# Side-chain substitutions in an antibody Fv against a BON domain-containing protein

The target is a BON domain-containing protein, of which the sequence shown may be a single domain. Its binding site spreads across strands, loops and part of a helix.

Target: MRYEIRIEGHLSETLAKAFPELGHVVMSGQTVLFGPVVDEAHLYGLLARCQSLGLRVVEMRQLPD

Starting Fv: VH: QVQLVQSGAEVKKPGSSVKVSCKASGGKFIYSATSWVRQAPGQGLEWMGWIISIFGTANYAQKFQGRVIITADESSNTAYMELNSLKSEDTAVYYCAKSELQREGGVLSIKPVEFHIWGQGTMVTVSS VL: DIVLTQTPLSLPVSLGDQASISCRSSQSLLKDDGTNGLHWYLQKPGQSPKLLIYKASNRASGVPDRFSGSGSGTDFTLKISRVEAEDLGVYFCSQGYDPDSVTFGAGTKLELK

This is the structural model for those sequences.
């Protein structure tokens, strides 16, 4: 499964590296984290990491193959 | 070898629109950013925006917001740039350019503003 | 927008000369990972631009080692140790520090005396 997680604002390069398993790109005032998610526990873990870092998740969606 | 091939030159009247295509060959690049950059005759380079096909939304330069539409068709490996309400000042060569994809530990690394591969350019002439 | 100021705008040389081109940014391009979001391109007459140097100092694939980039923050330099005929054209710096607002310098034309 692949997901995108859109974060409000531009993440610094250092903060984006807190998600070493995901790619990232800055666009339109947001940061898109994207990549493989192995199971539901991994997805929840990613969202919890966002929360612990004070990041505001705007959108999450499953990406097509 | 990845190559970018753009549509042919166009002559347009003021007030009309133009749509330039940019087809990538050598594979599908749904994570690769495609940028559009223009160059008026004898002038420098001006960035217009970029798109990553899988995300479906474009990132536009403020100058062109509201006049330019950048899209991508993943199935044809083609990006498009449409510029509306053309003026004589829009006479330029229009380039598409792509960043290279990298993998770090199996994860894609997108560098959207490092323009590693360029199309041949499309001359758009706007004349009254 | 981040303004990039290139000097000189025209640089006449003889083949074999050393050439040096400056790019100055209106704000720092240094990211918190220690890299700079500044890139150099060459556009030869009648051709599309070609990437030479990325992140201030890294040569792109296939670029000869006579090209070198240096600098950090607001001041950057591209050097050519021995100019060859194939090096003639217009050199542009660009900043990718803000991917929502990419900008270019005005260009430096490297030409024969």
């Amino acid at each position: 499964m692949r997901y995108e997680i859109r974060i409000e604002g531009h993440l610094s390069e250092t903060l984006a590296k807190a998600f070493p398993e995901l790619g990232h790109v800055v666009m339109s005032g947001q940061t898109v984290l994207f990549g493989p998610v192995v199971d539901e526990a991994h997805l929840y873990g990613l969202l919890a990491r966002c929360q612990s870092l004070g990041l505001r998740v705007v959108e999450m969606r499953q990406l097509p193959d | 070898q990845v190559q970018l091939v753009q549509s042919g030159a166009e002559v347009k009247k003021p007030g009309s629109s133009v749509k330039v295509s940019c087809k990538a060959s050598g594979g599908k690049f749904i994570y690769s950013a495609t940028s559009w950059v223009r160059q008026a005759p004898g002038q420098g380079l001006e960035w217009m925006g970029w798109i990553i096909s899988i995300f479906g939304t474009a990132n536009y330069a403020q100058k062109f917001q509201g006049r330019v539409i950048i899209t991508a068709d993943e199935s044809s490996n083609t990006a498009y740039m449409e510029l509306n309400s053309l003026k004589s000042e829009d006479t330029a060569v229009y380039y598409c350019a792509k960043s290279e994809l990298q993998r770090e530990g199996g994860v894609l690394s997108i560098k959207p503003v490092e323009f590693h591969i360029w199309g041949q350019g499309t001359m758009v002439t706007v004349s009254s | 927008d981040i303004v990039l100021t290139q000097t000189p705008l025209s640089l006449p040389v003889s083949l074999g000369d050393q050439a040096s081109i400056s790019c100055r940014s209106s704000q720092s391009l240094l990211k918190d990972d220690g890299t700079n979001g500044l890139h150099w391109y060459l556009q030869k007459p009648g051709q599309s631009p070609k990437l030479l140097i990325y992140k201030a100092s890294n040569r792109a694939s296939g670029v000869p080692d006579r090209f070198s980039g240096s600098g950090s923050g607001t001041d950057f330099t591209l050097k050519i140790s021995r100019v060859e005929a194939e090096d003639l054209g217009v050199y542009f710096c660009s900043q990718g520090y803000d991917p929502d607002s990419v900008t270019f310098g005005a260009g430096t034309k490297l030409e024969l005396k």

Numbering runs sequentially along each chain, without a standard antibody scheme. The target's strands present hydrophobic Val25, Val26, Met27, Val32 and Phe34, along with Arg2, Arg6 and His24, while its helix contributes Glu13. Each mutant is compared with the parent sequence, the best design up to that point. All structures and binding effects here, however plausible, come from computation and are unmeasured.

## 1. Heavy position 52

Changing heavy Ile52 to Phe in CDR-H2 gives a large predicted loss. Isoleucine rests against target Val25, whereas the mutant cannot be placed reliably on the target. The aromatic ring may be too bulky for this space.

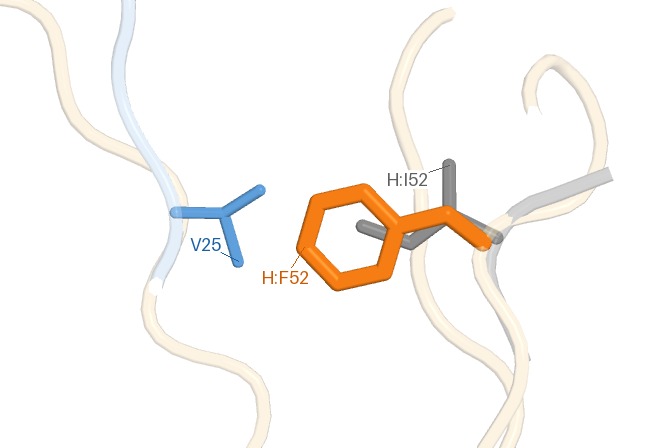
Heavy Ile52 to Phe near target Val25, overlaid on the earlier pose, with the old side chain gray, the new one orange and target residues blue. Only one of the repeated predictions is pictured each time, with dashes for its possible hydrogen bonds; the text counts only contacts that most of the models share.

## 2. Heavy position 112

With heavy Pro112 to Leu in CDR-H3, predicted binding is weaker. Leucine still meets target Val25, but heavy Trp50 loses target Val26, and heavy Ile54 loses target Arg61 and Leu63. Proline restricts the backbone, so it may hold the loop in a shape that suits the wider interface.

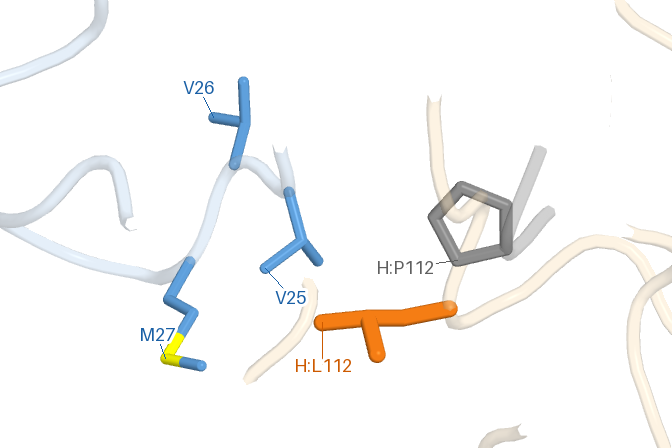
Heavy Pro112 to Leu beside target Val25, Val26 and Met27.

## 3. Heavy position 108 and light positions 31 and 99

Combining heavy Leu108 to Ser, light Lys31 to Asp and light Pro99 to Val yields a better predicted binder. In CDR-H3, Leu108 only grazes the target, whereas Ser108 hydrogen-bonds through its backbone to target His24. In CDR-L3, Val99 reaches target Met27 as well as Val26. Asp31 in CDR-L1 makes no lasting contact, and heavy Leu101 gains target Phe34.

Backbone pairing and added hydrophobic contact could both help, although their effects cannot be separated. All three substitutions enter the parent sequence.

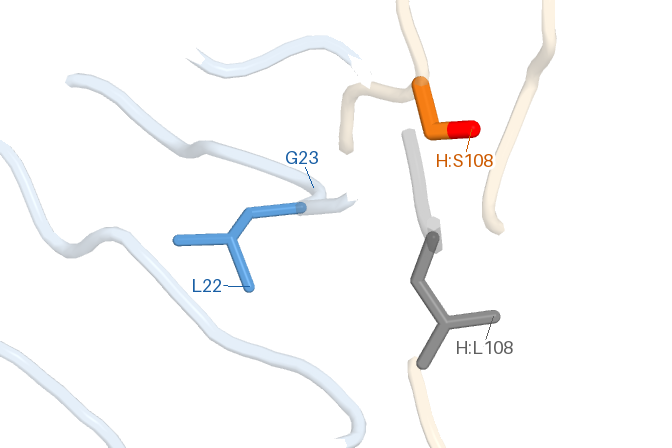
Heavy Leu108 to Ser near target Leu22 and Gly23, with the old binder overlaid on the new pose.

## 4. Heavy positions 54, 59 and 110

The mutant with heavy Ile54 to Tyr, Asn59 to Thr and Ile110 to Ser is a much poorer predicted binder. Tyr54 adds a hydrogen bond to the backbone of target Pro64, and position 59 remains marginal. Ser110 gives up isoleucine's packing against target Val25 and Phe34, and its backbone partner shifts from target His24 to Val26. Heavy Ser108 also loses its backbone pairing, suggesting a displaced CDR-H3.

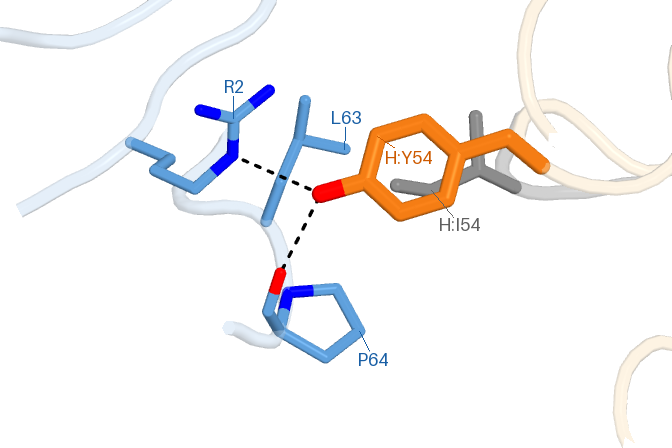
Heavy Ile54 to Tyr with target Arg2, Leu63 and Pro64.

## 5. Light position 99

Light Val99 to Gln underperforms in silico. Glutamine keeps the contact with target Val26 but loses Met27, and gains elsewhere do not compensate. A compact nonpolar side chain probably suits this hydrophobic patch better than a flexible amide.

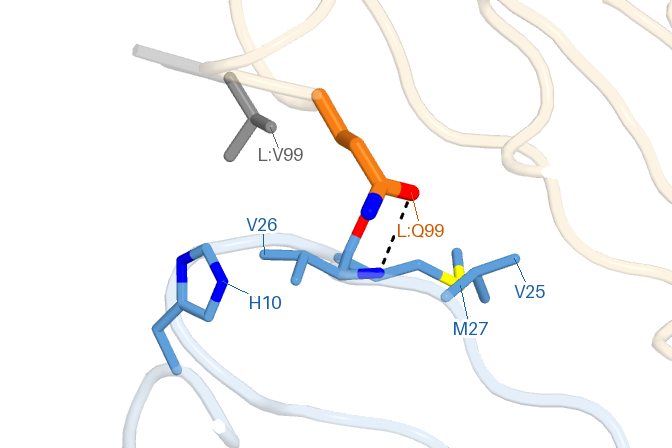
Light Val99 to Gln among target His10, Val25, Val26 and Met27.

## 6. Heavy position 106

Substituting heavy Gly106 to Leu in CDR-H3 brings a predicted loss. Glycine brushes target Pro20, while leucine finds no stable partner. Heavy Leu101 and Val107 lose target Phe34 and Lys17, respectively, so the loop may need glycine's backbone freedom.

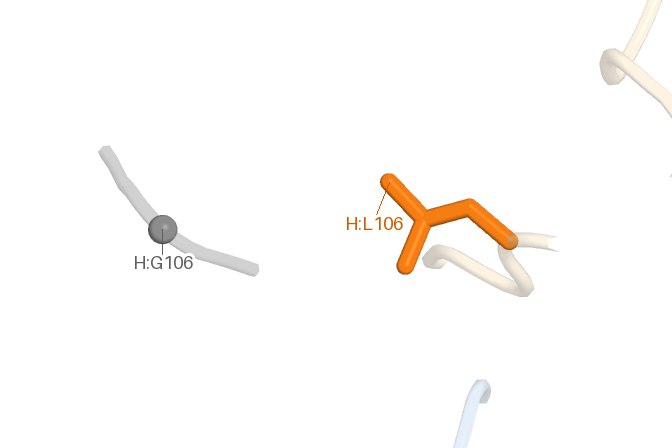
Heavy Gly106 to Leu, with the old binder overlaid on the new pose and no target residue near enough to draw.

## 7. Heavy positions 31 and 108

When heavy Tyr31 to Ala accompanies Ser108 to Tyr, predicted binding is far weaker. No dependable model of the complex emerges. Alanine removes the CDR-H1 ring that lies against target Phe34, while tyrosine adds bulk where the loop pairs with target His24. Either could be responsible.

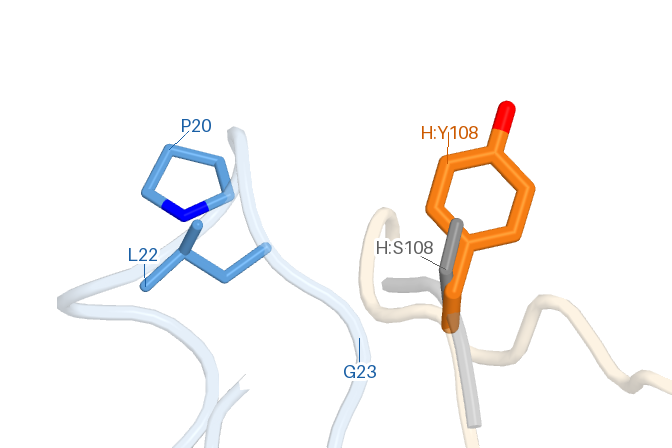
Heavy Ser108 to Tyr near target Pro20, Leu22 and Gly23.

## 8. Heavy positions 108 and 109 and light position 99

Heavy Ser108 to Phe, heavy Ser109 to Thr and light Val99 to Ser together make a poorer predicted binder. Phe108 preserves the backbone bonds to target His24, and Thr109 adds a hydrogen bond to that residue. Ser99 trades packing against target Val26 for a bond to its backbone. Lost hydrophobic contact may matter, as with Gln99, but extra hydrogen bonds evidently do not guarantee a gain.

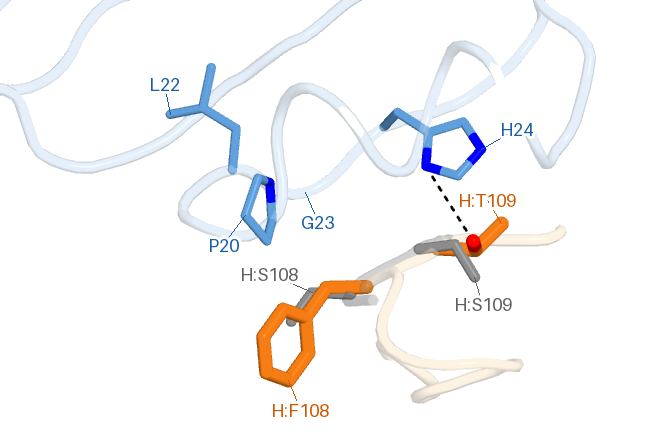
Heavy Ser108 to Phe and Ser109 to Thr beside target Pro20, Leu22, Gly23 and His24.

## 9. Heavy positions 30, 54 and 108

A mutant carrying heavy Ile30 to Met, Ile54 to Tyr and Ser108 to Gly underperforms in silico. Met30 and Tyr54 both settle against target Arg2, and Gly108 retains the backbone bonds to target His24. The contacts do not explain the result.

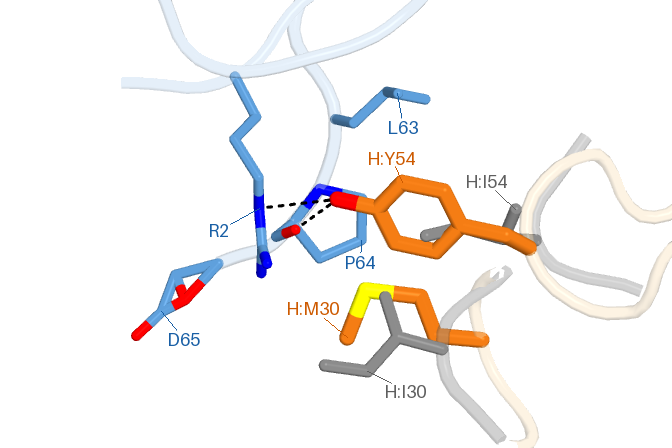
Heavy Ile54 to Tyr and Ile30 to Met near target Arg2, Leu63, Pro64 and Asp65.

## 10. Heavy positions 30 and 101

Pairing heavy Ile30 to Ser with Leu101 to Glu produces a predicted loss. Neither new residue holds on to the target. Ile30 only skims target Arg2, but Leu101 packs against target Phe34, making the charged replacement in CDR-H3 the likelier cause.

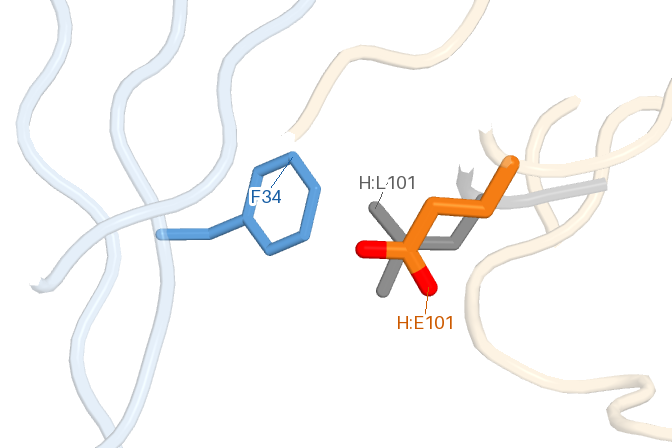
Heavy Leu101 to Glu beside target Phe34.

## 11. Heavy positions 59 and 109

With heavy Asn59 to Thr and Ser109 to Asn, the predicted loss is large. The new side chains gain hydrogen bonds, Thr59 to target Ser28 and Asn109 to target His24. However, heavy Leu101 leaves target Phe34, and light Asp31 comes close to the similarly charged target Glu13. These indirect changes may outweigh the new bonds.

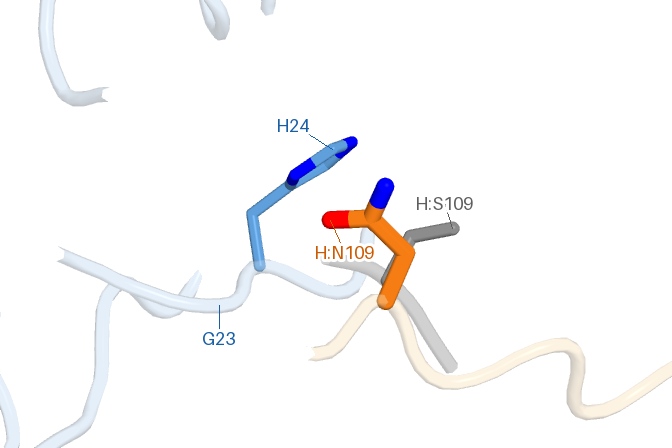
Heavy Ser109 to Asn next to target Gly23 and His24.

## 12. Heavy position 57

Heavy Thr57 to Asp in CDR-H2 outperforms the parent sequence in silico. Threonine's hydrogen bond to target Arg6 becomes a salt bridge, and contact with target Met27 survives. A similarly sized side chain thus adds a complementary charge, which probably explains the gain. Asp57 is carried forward.

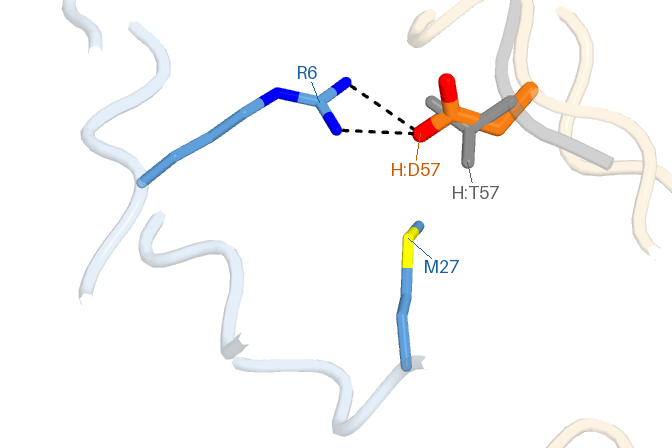
Heavy Thr57 to Asp with target Arg6 and Met27.

## 13. Heavy positions 29 and 54

After heavy Phe29 to Asp and Ile54 to Val, predicted binding is stronger. Position 29 in CDR-H1 has no persistent target contact in either form. Ile54 packs against target Leu63 and bonds through its backbone to target Arg61, whereas valine only grazes both. These contacts leave the gain unexplained. Both substitutions join the parent sequence.

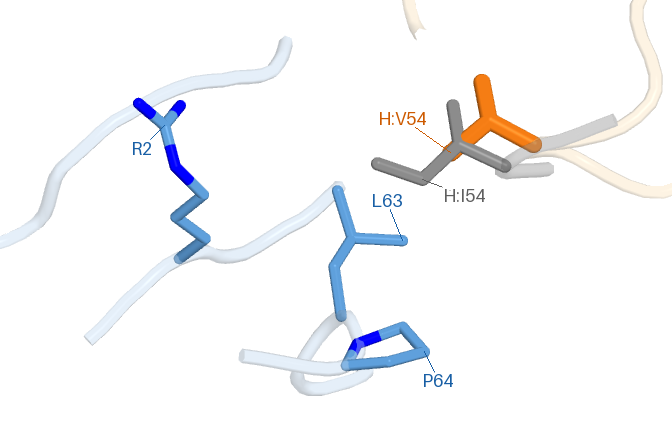
Heavy Ile54 to Val near target Arg2, Leu63 and Pro64.

## 14. Heavy positions 58 and 112

Introducing heavy Ala58 to Thr with Pro112 to Leu gives a poorer predicted binder. Position 58 in CDR-H2 stays clear of the target, Leu112 keeps target Val25, and light Asp32 loses its packing against target Ser12. The result agrees with that of Leu112 alone.

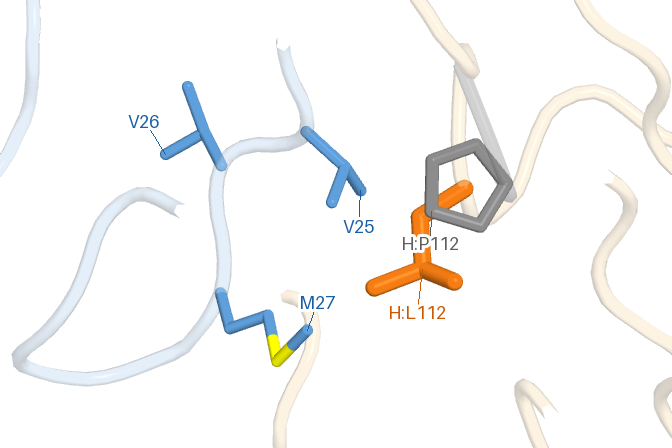
Heavy Pro112 to Leu near target Val25, Val26 and Met27.

## 15. Heavy positions 52, 105 and 112

The combination of heavy Ile52 to Phe, Gly105 to Asp and Pro112 to Leu underperforms badly in silico. Phe52 reaches target Met27 as well as Val25, but Leu112 no longer holds Val25, and position 105 in CDR-H3 remains unengaged. The larger ring may crowd its neighbors on this surface.

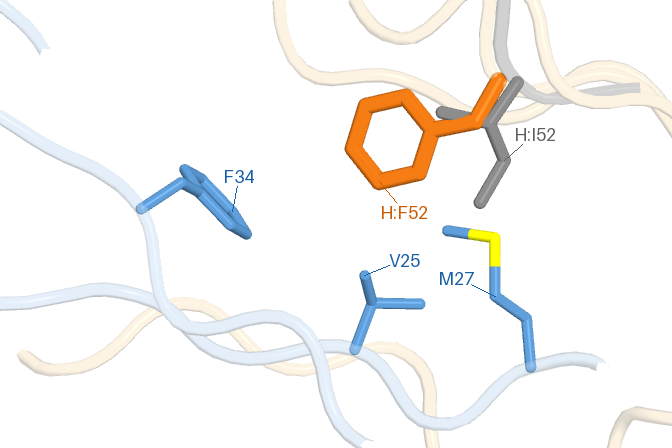
Heavy Ile52 to Phe with target Val25, Met27 and Phe34.

## 16. Heavy positions 52 and 112

For heavy Ile52 to Phe with Pro112 to Leu, predicted binding is much weaker. Both original residues lie against target Val25, and enlarging them leaves no trustworthy binding arrangement. The large loss therefore does not require Asp105.

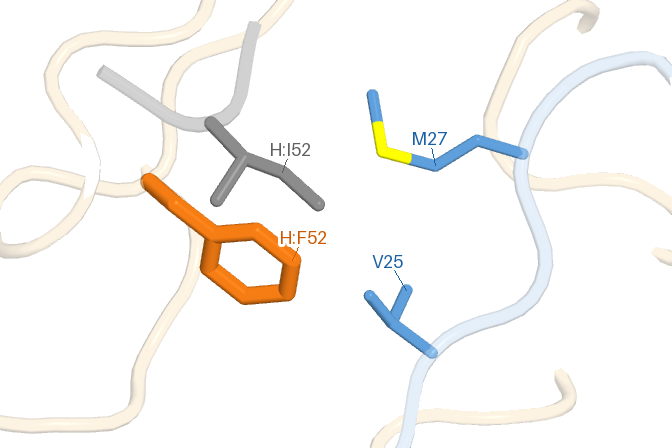
Heavy Ile52 to Phe near target Val25 and Met27.

## 17. Heavy positions 52 and 102

Heavy Ile52 to Phe with Gln102 to Lys incurs a large predicted loss. Neither residue at position 102 in CDR-H3 engages the target. Phe52 covers target Val25 and Met27, while heavy Phe55 loses Val25 and picks up Met27, again suggesting crowding.

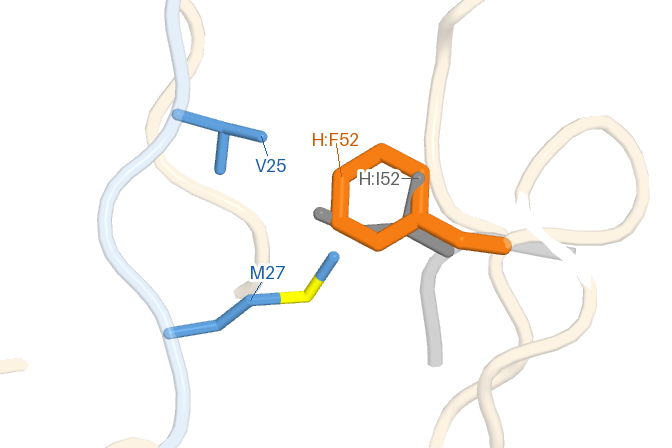
Heavy Ile52 to Phe beside target Val25 and Met27.

## What the target asks of a binder

The best design is mutant 13, a far better predicted binder than the starting Fv, with a confidently modelled interface. It carries heavy Asp29, Val54, Asp57 and Ser108, and light Asp31 and Val99.

Final Fv: VH: QVQLVQSGAEVKKPGSSVKVSCKASGGKDIYSATSWVRQAPGQGLEWMGWIISVFGDANYAQKFQGRVIITADESSNTAYMELNSLKSEDTAVYYCAKSELQREGGVSSIKPVEFHIWGQGTMVTVSS VL: DIVLTQTPLSLPVSLGDQASISCRSSQSLLDDDGTNGLHWYLQKPGQSPKLLIYKASNRASGVPDRFSGSGSGTDFTLKISRVEAEDLGVYFCSQGYDVDSVTFGAGTKLELK

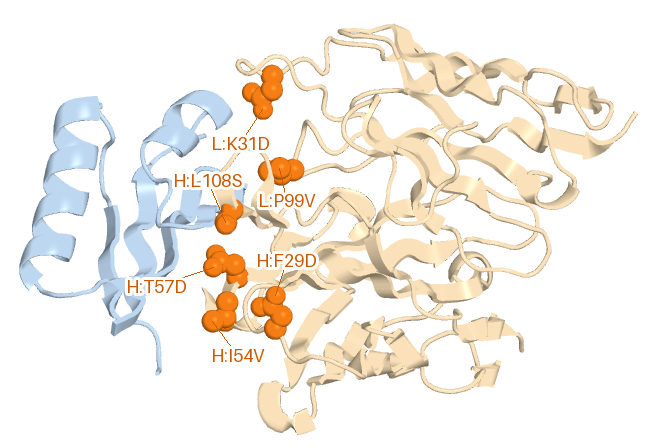
The final complex, with the target pale blue, the binder pale orange and side chains that differ from the start as orange spheres.

The predictions favor a closely fitted hydrophobic center. Heavy Ile52, Phe55, Ile110 and Pro112 surround target Val25, while heavy Tyr31, Phe55, Leu101 and Ile110 cover target Phe34. Heavy Trp50 and light Val99 meet target Met27. Single substitutions support isoleucine over phenylalanine at heavy 52, proline over leucine at heavy 112, and valine over glutamine at light 99.

Around this center, the predictions favor aspartate at heavy 57, opposite target Arg6, and glycine at heavy 106. The final model also pairs the backbone of heavy Ser108 and Ile110 with target His24, and forms a salt bridge between heavy Lys111 and target Glu13.

The changes to avoid, on this computed evidence, are added bulk against target Val25, polar replacements for the residues covering target Val26, Met27 and Phe34, and new hydrogen bonds that come at the expense of hydrophobic packing.